The binder covers a broad, largely helical surface of a DNA alkylation repair protein from a Pyrinomonadaceae bacterium. Target Met24, Tyr27, Met28, Tyr34 and Trp109 supply one nonpolar patch, and Phe179, Phe180 and Leu212 offer more hydrophobic surface. Around them lie many basic side chains, including Lys23, Lys38, Lys183, Arg190, Arg215 and Lys219, along with the acidic Asp113 and Glu216.

Target sequence, possibly a single domain of the protein: MLSYLRPLKTDLESLACPVNAGKMKSYMRGQFEYYGLKTPIRRSALKEFVAEYGKPAYSDIEKIVFDLFSRNEREFHYCAIDLCGMTEREWNEDSLSLFERMATTKSWWDTVDSVNSVCIRPFFIKFPELMSAETLRWANSDNIWLQRLSLIFQLRYKDKTNKRVLKRNIGLLKESDEFFVQKAIGWILRDLGHSDPEWVKSFVEKTKLQALSRREALKHIG

Starting minibinder, 86 residues: VTQEEVQRKLDELIALAERLSARDADTAERVRSYMHDAFKVLFFGADEQERKDTLQDGKREPDADIRELAEYQKEVILLSEKYDRQ

The two are predicted to dock like this:
């Protein structure tokens, strides 16, 4: 482990909760080890670590992120994503490849959605010119997590939602049998429905969606 | 309603989802979808995007998390009751 990260490891170990660790591991289908830190506790510990030892230099961020992703405990993976998010001022167009690599390393919905909210969502706000081509590539890939990201990256964009890109990406993925893809379609449509319910209602009427996607999309539309 | 009561109900819903998956795929998928959202709230907080957009201190109202979990749980209980009566 990089010397910069050793105090963080010590702090996470000191906060371990075996009962929560067991439950978190079970809920993630046994795929990952956990210390058992819920997000508020983990983020508070990370914030204190950064206050004492400094933010990572952007030139080191990839090395730091993938040292953390190499660890067994899932909280290290969540911390890697959060540290990467703290370097937002330093992001450039090539930063997307780092976020994509995080999302496709030891992938499950928890880290994929965290990379989305912390990195990918703000990235496309900062670099909107990359949105159409890059998310088309994701929607066309064989990786269900990149497919999911091509759908959820516009969560909470509200009136800034690129509806042309949204319709295109949904159209490419609406026949998927994958739960996490069907759920993502429903989720982004439900989210957009809070700000533009008539558009979502019309879209769902005109587009054949899987039952899960359609139900989730309309959940809060009377 | 306490977080521990909601946790116990979530454990029951996991067992229900497993039983339903072989018998009624549509209901099983609905239960799985609600359970996914509930686990996210229970151990990771509410929707990460919502938290970043609405929280000034990086903290959401505790009542909102509990209400959201209770809503998911209520829906799954109603589905299971319909299934058991078929």
């Amino acid at each position: 482990m990089l010397s910069y990260l050793r105090p963080l490891k010590t702090d996470l170990e000191s906060l371990a909760c075996p009962v929560n660790a067991g439950k978190m591991k079970s809920y993630m289908r046994g795929q990952f080890e956990y210390y058992g830190l819920k997000t508020p506790i983990r983020r508070s510990a990370l914030k204190e670590f950064v206050a004492e030892y400094g933010k990572p230099a952007y030139s080191d961020i990839e090395k730091i992120v993938f040292d953390l992703f190499s660890r067994n405990e899932r909280e290290f993976h969540y911390c890697a994503i959060d540290l990467c998010g703290m370097t937002e001022r330093e992001w450039n167009e090539d930063s997307l490849s780092l976020f994509e690599r995080m999302a496709t390393t030891k992938s499950w919905w928890d880290t994929v959605d965290s990379v989305n909210s912390v990195c990918i969502r703000p990235f496309f706000i900062k670099f909107p010119e990359l949105m159409s081509a890059e998310t088309l590539r994701w929607a066309n890939s064989d990786n269900i997590w990149l497919q999911r990201l091509s759908l959820i990256f516009q969560l909470r964009y509200k009136d800034k939602t690129n509806k042309r890109v949204l319709k295109r990406n949904i159209g490419l993925l609406k026949e998927s049998d994958e739960f996490f893809v069907q759920k993502a379609i429903g989720w982004i449509l439900r989210d957009l429905g809070h700000s533009d319910p008539e558009w979502v209602k019309s879209f769902v009427e005109k587009t054949k969606l899987q039952a899960l996607s359609r139900r989730e999309a309309l959940k809060h539309i009377g | 309603v306490t977080q521990e009561e909601v946790q116990r109900k979530l454990d029951e819903l996991i067992a229900l989802a497993e039983r339903l998956s072989a018998r009624d795929a549509d209901t099983a998928e609905r239960v799985r979808s609600y359970m996914h959202d509930a686990f996210k709230v229970l151990f990771f907080g509410a929707d990460e995007q919502e938290r970043k957009d609405t929280l000034q201190d990086g903290k959401r109202e505790p009542d909102a998390d509990i209400r959201e979990l209770a809503e998911y749980q209520k829906e799954v209980i109603l589905l299971s009751e319909k299934y058991d009566r078929q």

Every structure and outcome here is computed, not measured. Each trial makes one or more swaps in the reference, meaning the best binder so far. At first that is the starting design, which the calculation cannot place reliably on the target.

## Trial 1: K40L+F43W

The pair K40L+F43W ranks worse than the starting design. Both swaps sit in binder helix 2, where one removes a positive charge and the other enlarges an aromatic ring. Neither version has a dependable placement, so contacts cannot explain the result.

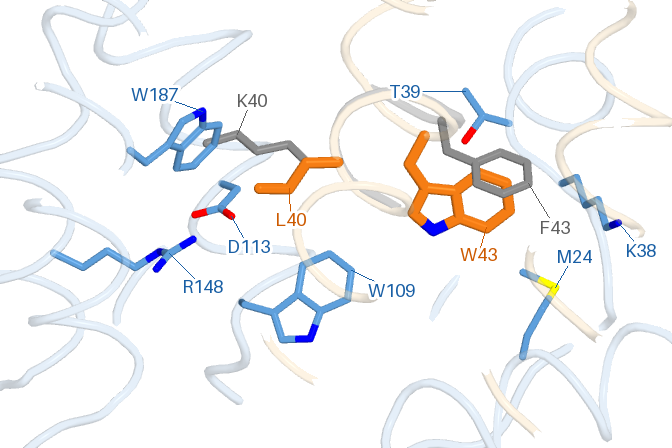
F43W and K40L with the old binder laid onto the new pose, showing old side chains in gray, new ones in orange and target residues, including Met24, Lys38, Trp109 and Asp113, in blue. Only one of the repeated predictions is pictured each time, with dashes for its possible hydrogen bonds; only those that persist from model to model count as bonds in the text.

## Trial 2: Q56K

Q56K, in binder helix 3, is predicted to boost binding. The binder now has a credible position on the target, yet its new Lys56 makes no consistent contact there. The added charge may act indirectly, perhaps through the binder's own fold, but that is a guess. Q56K is carried forward.

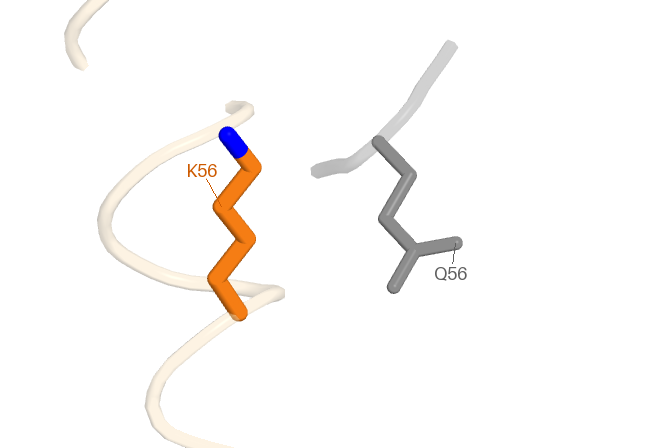
Q56K with the old binder laid onto the new pose and no target residue near enough to draw.

## Trial 3: Q7H+R30K

The calculation disfavors Q7H+R30K. In the reference, binder Gln7 in helix 1 rests against target Lys23, and binder Arg30 in helix 2 lies against target Arg215 despite their like charges. Lysine would keep that repulsion. The variant can no longer be placed reliably, so its contacts are unknown and neither swap can be blamed alone.

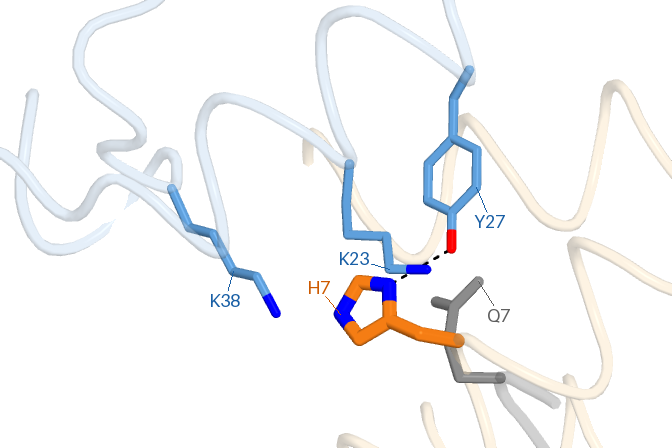
Q7H with target Lys23, Tyr27 and Lys38.

## Trial 4: R30W+H36Y

With R30W+H36Y, both in helix 2, the modelled interface improves greatly. Binder Trp30 keeps the contact with target Arg215 but drops the like charge, and an indole ring is generally a good partner for arginine. Binder His36 lies against target Trp109 and Lys183. Tyr36 keeps those neighbors, adds target Phe180, hydrogen bonds to Asp113 and Arg148, and makes a backbone hydrogen bond to Tyr27.

The whole binder also shifts. Its Leu10, Phe43 and Gln49 now meet target Lys23, Asn20 and His194 respectively, and its Lys40 is no longer close to target Arg148. Less repulsion and more packing plausibly both help, but the credit cannot be divided between the swaps. Both enter the reference.

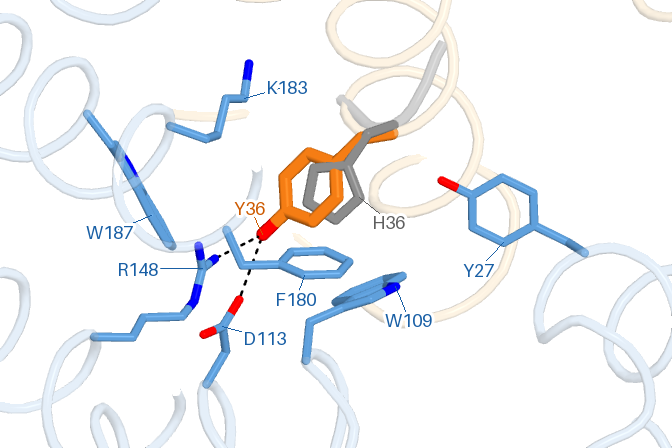
H36Y among target Tyr27, Trp109, Asp113, Arg148, Phe180 and Lys183.

## Trial 5: R32Q

R32Q is tolerated, with no real change in rank. In helix 2, binder Gln32 touches target Phe179 as the arginine does, without putting a positive charge near target Arg29. Meanwhile binder Lys40 loses its salt bridge to target Asp113, which may offset that relief. The swap is not kept.

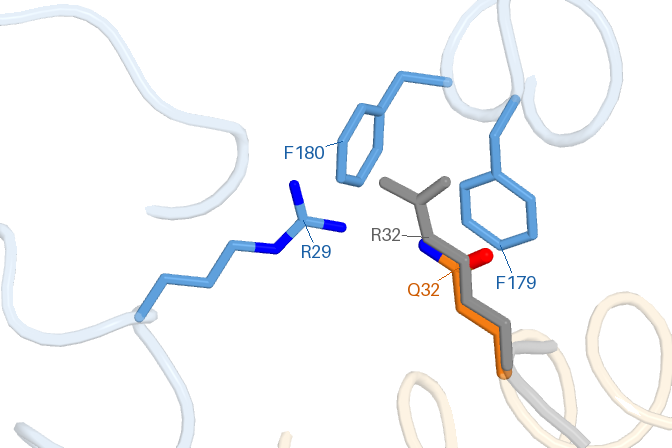
R32Q beside target Arg29, Phe179 and Phe180.

## Trial 6: W30K+R32Q+Y36H

The modelled interface deteriorates under W30K+R32Q+Y36H. Binder Lys30 still meets target Arg215, now without an aromatic face, and binder Gln32 stays on target Phe179. Binder His36 retains target Tyr27 and Trp109 but lacks the tyrosine's contacts with Asp113, Arg148, Phe180 and Lys183.

Further along, binder Phe44 loses target Met24 and Tyr34, and binder Gln49 loses target Arg156. A new salt bridge from binder Glu29 to target Arg215 apparently does not make up for so much lost contact.

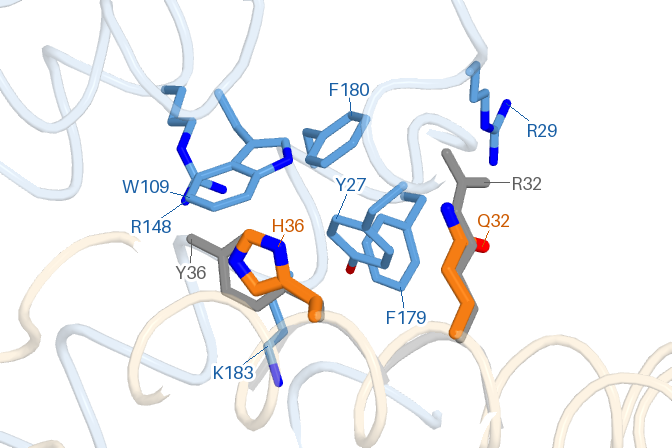
Y36H and R32Q with target Tyr27, Arg29, Trp109, Phe179 and Lys183.

## Trial 7: D84H

D84H ranks about level with the reference and is not adopted. Binder Asp84, in helix 4, forms a salt bridge with target Lys38, whereas histidine finds no lasting partner. Elsewhere, binder Gly45 gains a backbone hydrogen bond to target Thr39, and binder Arg60 reaches target His220. Either these compensate or the bridge contributes little.

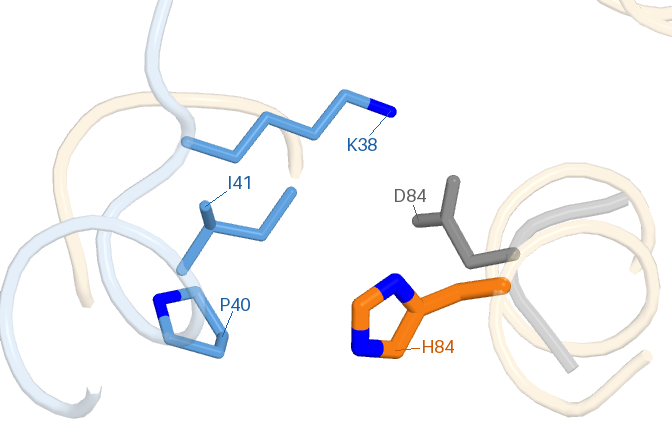
D84H near target Lys38, Pro40 and Ile41.

## Trial 8: E29V+R32Q+Y36H

E29V+R32Q+Y36H is favored by the calculation. Binder Glu29 in helix 2 touches target Leu212, while Val29 spans both Leu212 and Phe179, putting a nonpolar side chain on nonpolar surface. Binder Gln32 again avoids the like charge near target Arg29. Binder His36 gives up the hydrogen bonds to target Asp113 and Arg148, but this time holds Phe180 and Lys183 as well as Tyr27 and Trp109.

Trial 6 shares R32Q+Y36H, so the difference between the two lies in gaining Val29, keeping Trp30, or both. All three swaps are carried forward, which returns position 36 to its starting histidine.

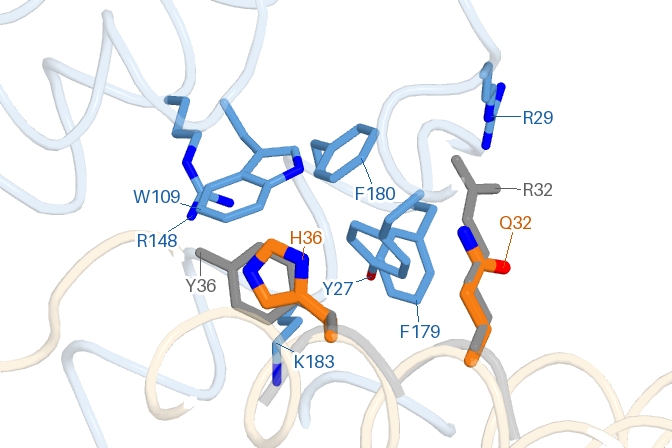
Y36H and R32Q amid target Tyr27, Arg29, Trp109, Phe179, Phe180 and Lys183.

## Trial 9: Q3D

Predicted binding is essentially unchanged by Q3D. Binder Gln3, near the start of helix 1, leans on target Val19, and aspartate lets that contact go. Binder Gln7 trades packing against target Lys23 for hydrogen bonds to Asn20 and Lys23, while the backbones of binder Phe43 and target Thr39 become hydrogen bonded. This edge seems able to rearrange at little cost. The reference keeps Gln3.

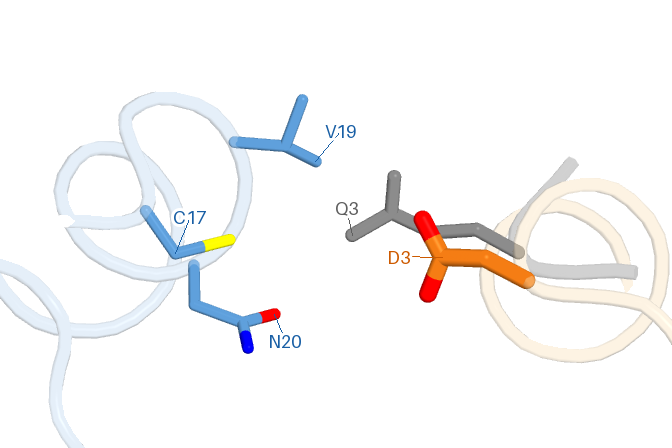
Q3D with target Cys17, Val19 and Asn20.

## Trial 10: F44Y

F44Y comes out neutral and is left behind. Binder Phe44, in helix 2, nestles among target Met24, Tyr27, Met28, Tyr34 and Trp109, with a backbone hydrogen bond to Thr39. Tyrosine preserves all of this and adds a hydrogen bond to the backbone of target Met24. The ring probably does the work, with the new bond only repaying the cost of taking a hydroxyl out of water.

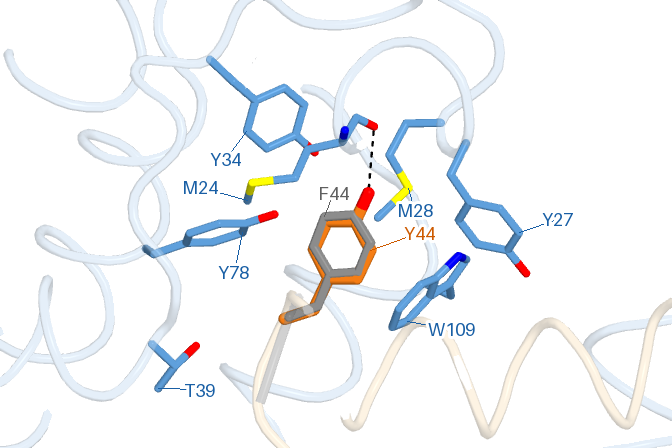
F44Y surrounded by target Met24, Tyr27, Met28, Tyr34, Thr39 and Trp109.

## Trial 11: Q7H+W30R+D57A

The ranking hardly moves with Q7H+W30R+D57A, so the reference stands. Binder His7 keeps target Val19 and exchanges Lys23 for a hydrogen bond to Asn20. Binder Trp30 by now covers target Leu212, Arg215, Glu216 and Lys219, whereas Arg30 meets only the like-charged Arg215. In a binder loop, Asp57 has a salt bridge to target Lys219 and a hydrogen bond to His220, both residues that alanine merely grazes. Binder Gln3 also loses target Val19, and binder Phe44 loses target Tyr27.

The contacts do not explain why these losses cost so little. The result does caution against treating Trp30 as indispensable.

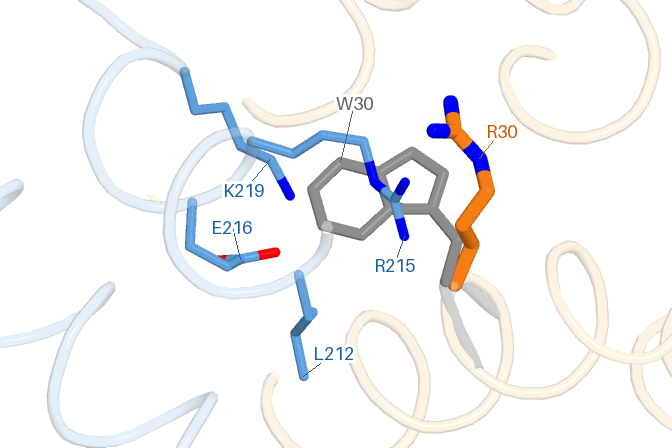
W30R facing target Leu212, Arg215, Glu216 and Lys219.

## Trial 12: D57G

D57G is predicted to be tolerated, without any gain. Glycine abandons the links from binder Asp57 to target Lys219 and His220. Because this swap comes alone, it is better evidence that the salt bridge is dispensable, as ion pairs exposed to water often are. Asp57 stays in the reference.

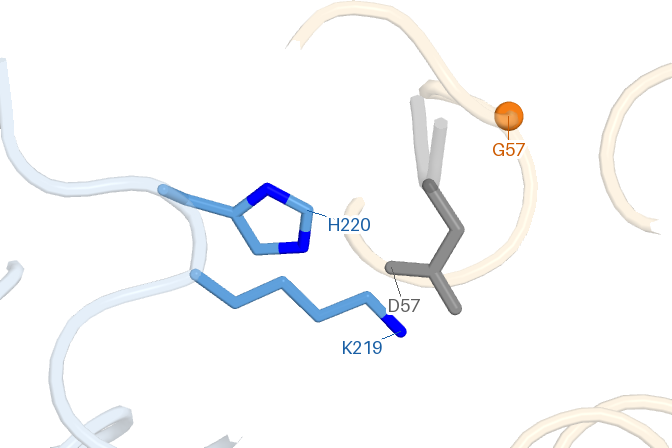
D57G next to target Lys219 and His220.

## Trial 13: L10M+S33L+D57W

Together, L10M+S33L+D57W are predicted to diminish binding. Binder Met10 in helix 1 touches target Lys23 just as leucine does. Binder Trp57 replaces the aspartate's polar bonds with packing against target Arg190, Lys219 and His220. In helix 2, binder Ser33 sits against target Phe179 and hydrogen bonds to Lys183 and Glu216. Leucine contacts target Lys183, Leu212 and Glu216 but cannot supply those bonds.

Binder Val29 also parts from target Phe179, and the contacts of binder Gln3, Gln7 and Phe43 rearrange. Losing the serine hydroxyl between charged partners is a plausible cause, though it is not isolated here.

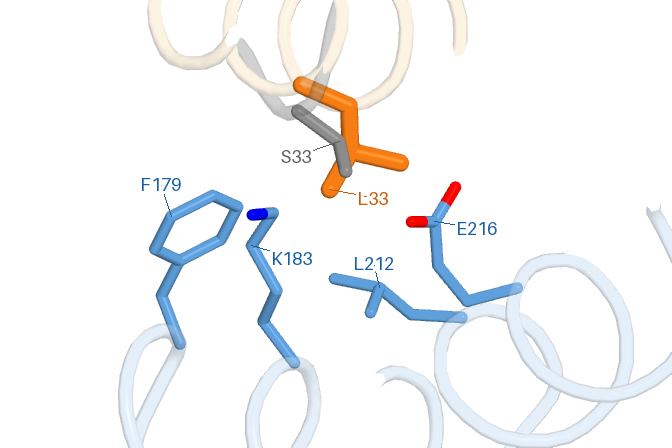
S33L among target Phe179, Lys183, Leu212 and Glu216.

## Trial 14: Q49S

The calculation is indifferent to Q49S, which is not retained. Binder Gln49 in helix 3 lies against target Arg156 and His194, and the shorter serine scarcely reaches either. That packing appears to add little.

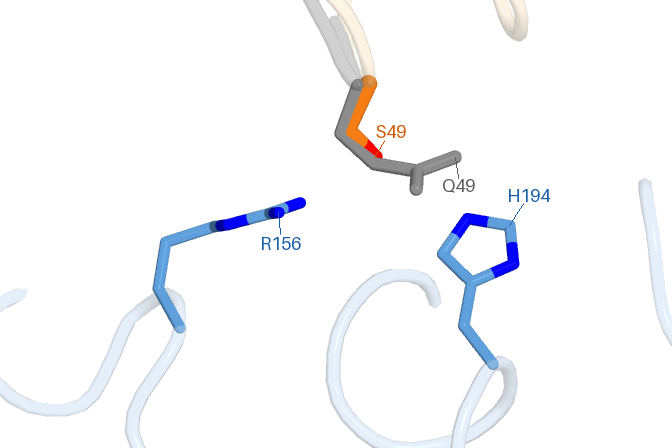
Q49S with target Arg156 and His194.

## Trial 15: Q3I+F44Y+E61D

Q3I+F44Y+E61D ranks far worse, and the binder no longer has a trustworthy placement. In the reference, binder Gln3 touches target Val19, binder Phe44 fills the nonpolar patch around target Met24, and the binder's loop residue Glu61 only brushes target Arg215. F44Y alone is neutral, which points to Q3I, E61D or the combination. The light contacts at positions 3 and 61 do not account for so large a drop.

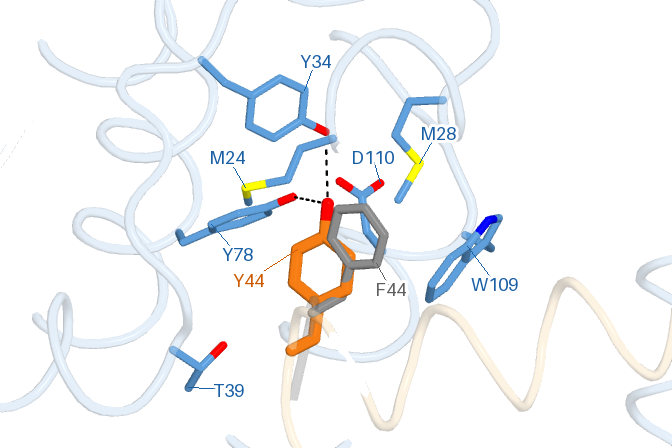
F44Y with target Met24, Met28, Tyr34, Thr39, Tyr78 and Trp109.

## Trial 16: K56R

K56R leaves the modelled interface about as good as before. In the present reference, binder Lys56 rests against target His220, and arginine does the same, while binder Gln7 slips off target Lys23. Either long, basic side chain seems to serve, and lysine remains.

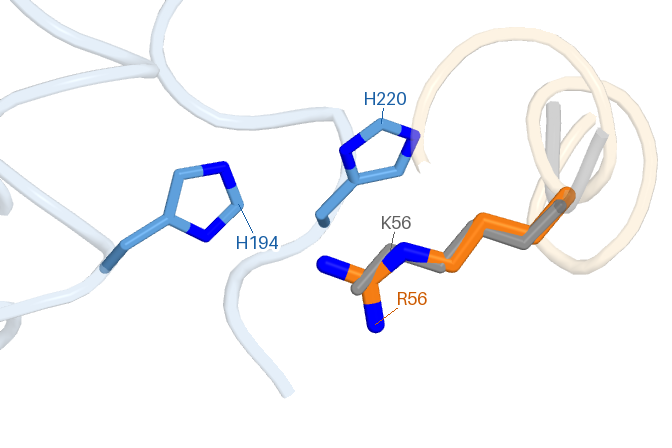
K56R near target His194 and His220.

## Trial 17: S33E+L42F

S33E+L42F, both in helix 2, is predicted to be severely damaging. Binder Glu33 touches target Phe179 and Leu212 and gains a salt bridge to Arg215. However, it forfeits the serine's hydrogen bonds and brings a negative charge close to target Glu216. Binder Phe42 settles against target Lys38, which leucine hardly reaches.

Binder Val29 loses both target Phe179 and Leu212, and binder Gln3 loses target Val19. New hydrogen bonds from binder Gln7 and a contact between binder Lys40 and target Trp187 do not rescue the design. As in trial 13, a larger residue at position 33 seems to disturb its neighbors, although L42F may share the blame.

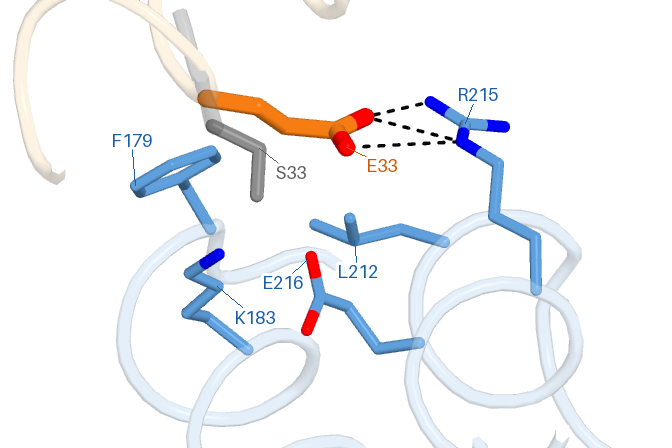
S33E among target Phe179, Lys183, Leu212, Arg215 and Glu216.

## The resulting design

The best design overall is the one from trial 8, which ranks far better than the start and has a confidently modelled interface. Its net swaps are E29V+R30W+R32Q+Q56K.

Final sequence: VTQEEVQRKLDELIALAERLSARDADTAVWVQSYMHDAFKVLFFGADEQERKDTLKDGKREPDADIRELAEYQKEVILLSEKYDRQ

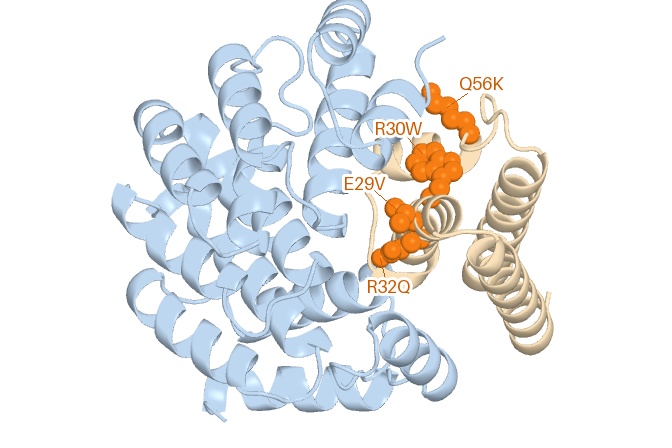
The whole final complex, with the target in pale blue, the binder in pale orange and the side chains that differ from the start as orange spheres.

## What this target wants from a binder

The predictions favor an interface carried by binder helix 2. Position 44 suits an aromatic ring, Phe or Tyr, in the patch formed by target Met24, Tyr27, Met28, Tyr34 and Trp109. Position 36 suits His or Tyr against target Trp109, Phe180 and Lys183. At the other end of the helix, the favored combination is a nonpolar Val29 on target Phe179 and Leu212, Trp30 on target Arg215, a neutral Gln32, and a small, hydrogen-bonding Ser33 between target Lys183 and Glu216. Most of that evidence comes from grouped swaps, and arginine at 30 is tolerated in one such group. In helix 3, the calculation favors Lys or Arg at 56, and Q56K is the only swap that brings a gain alone.

The binder's side-chain contacts at 49, 57 and 84 can each be given up at little predicted cost. The changes to avoid are a larger residue at 33 and lysine at 30, which appear only in disfavored designs, along with the combinations K40L+F43W and Q3I+F44Y+E61D. Although the target surface is rich in positive charge, a new salt bridge to its Arg215 is not predicted to be advantageous in either design where hydrophobic packing is lost with it.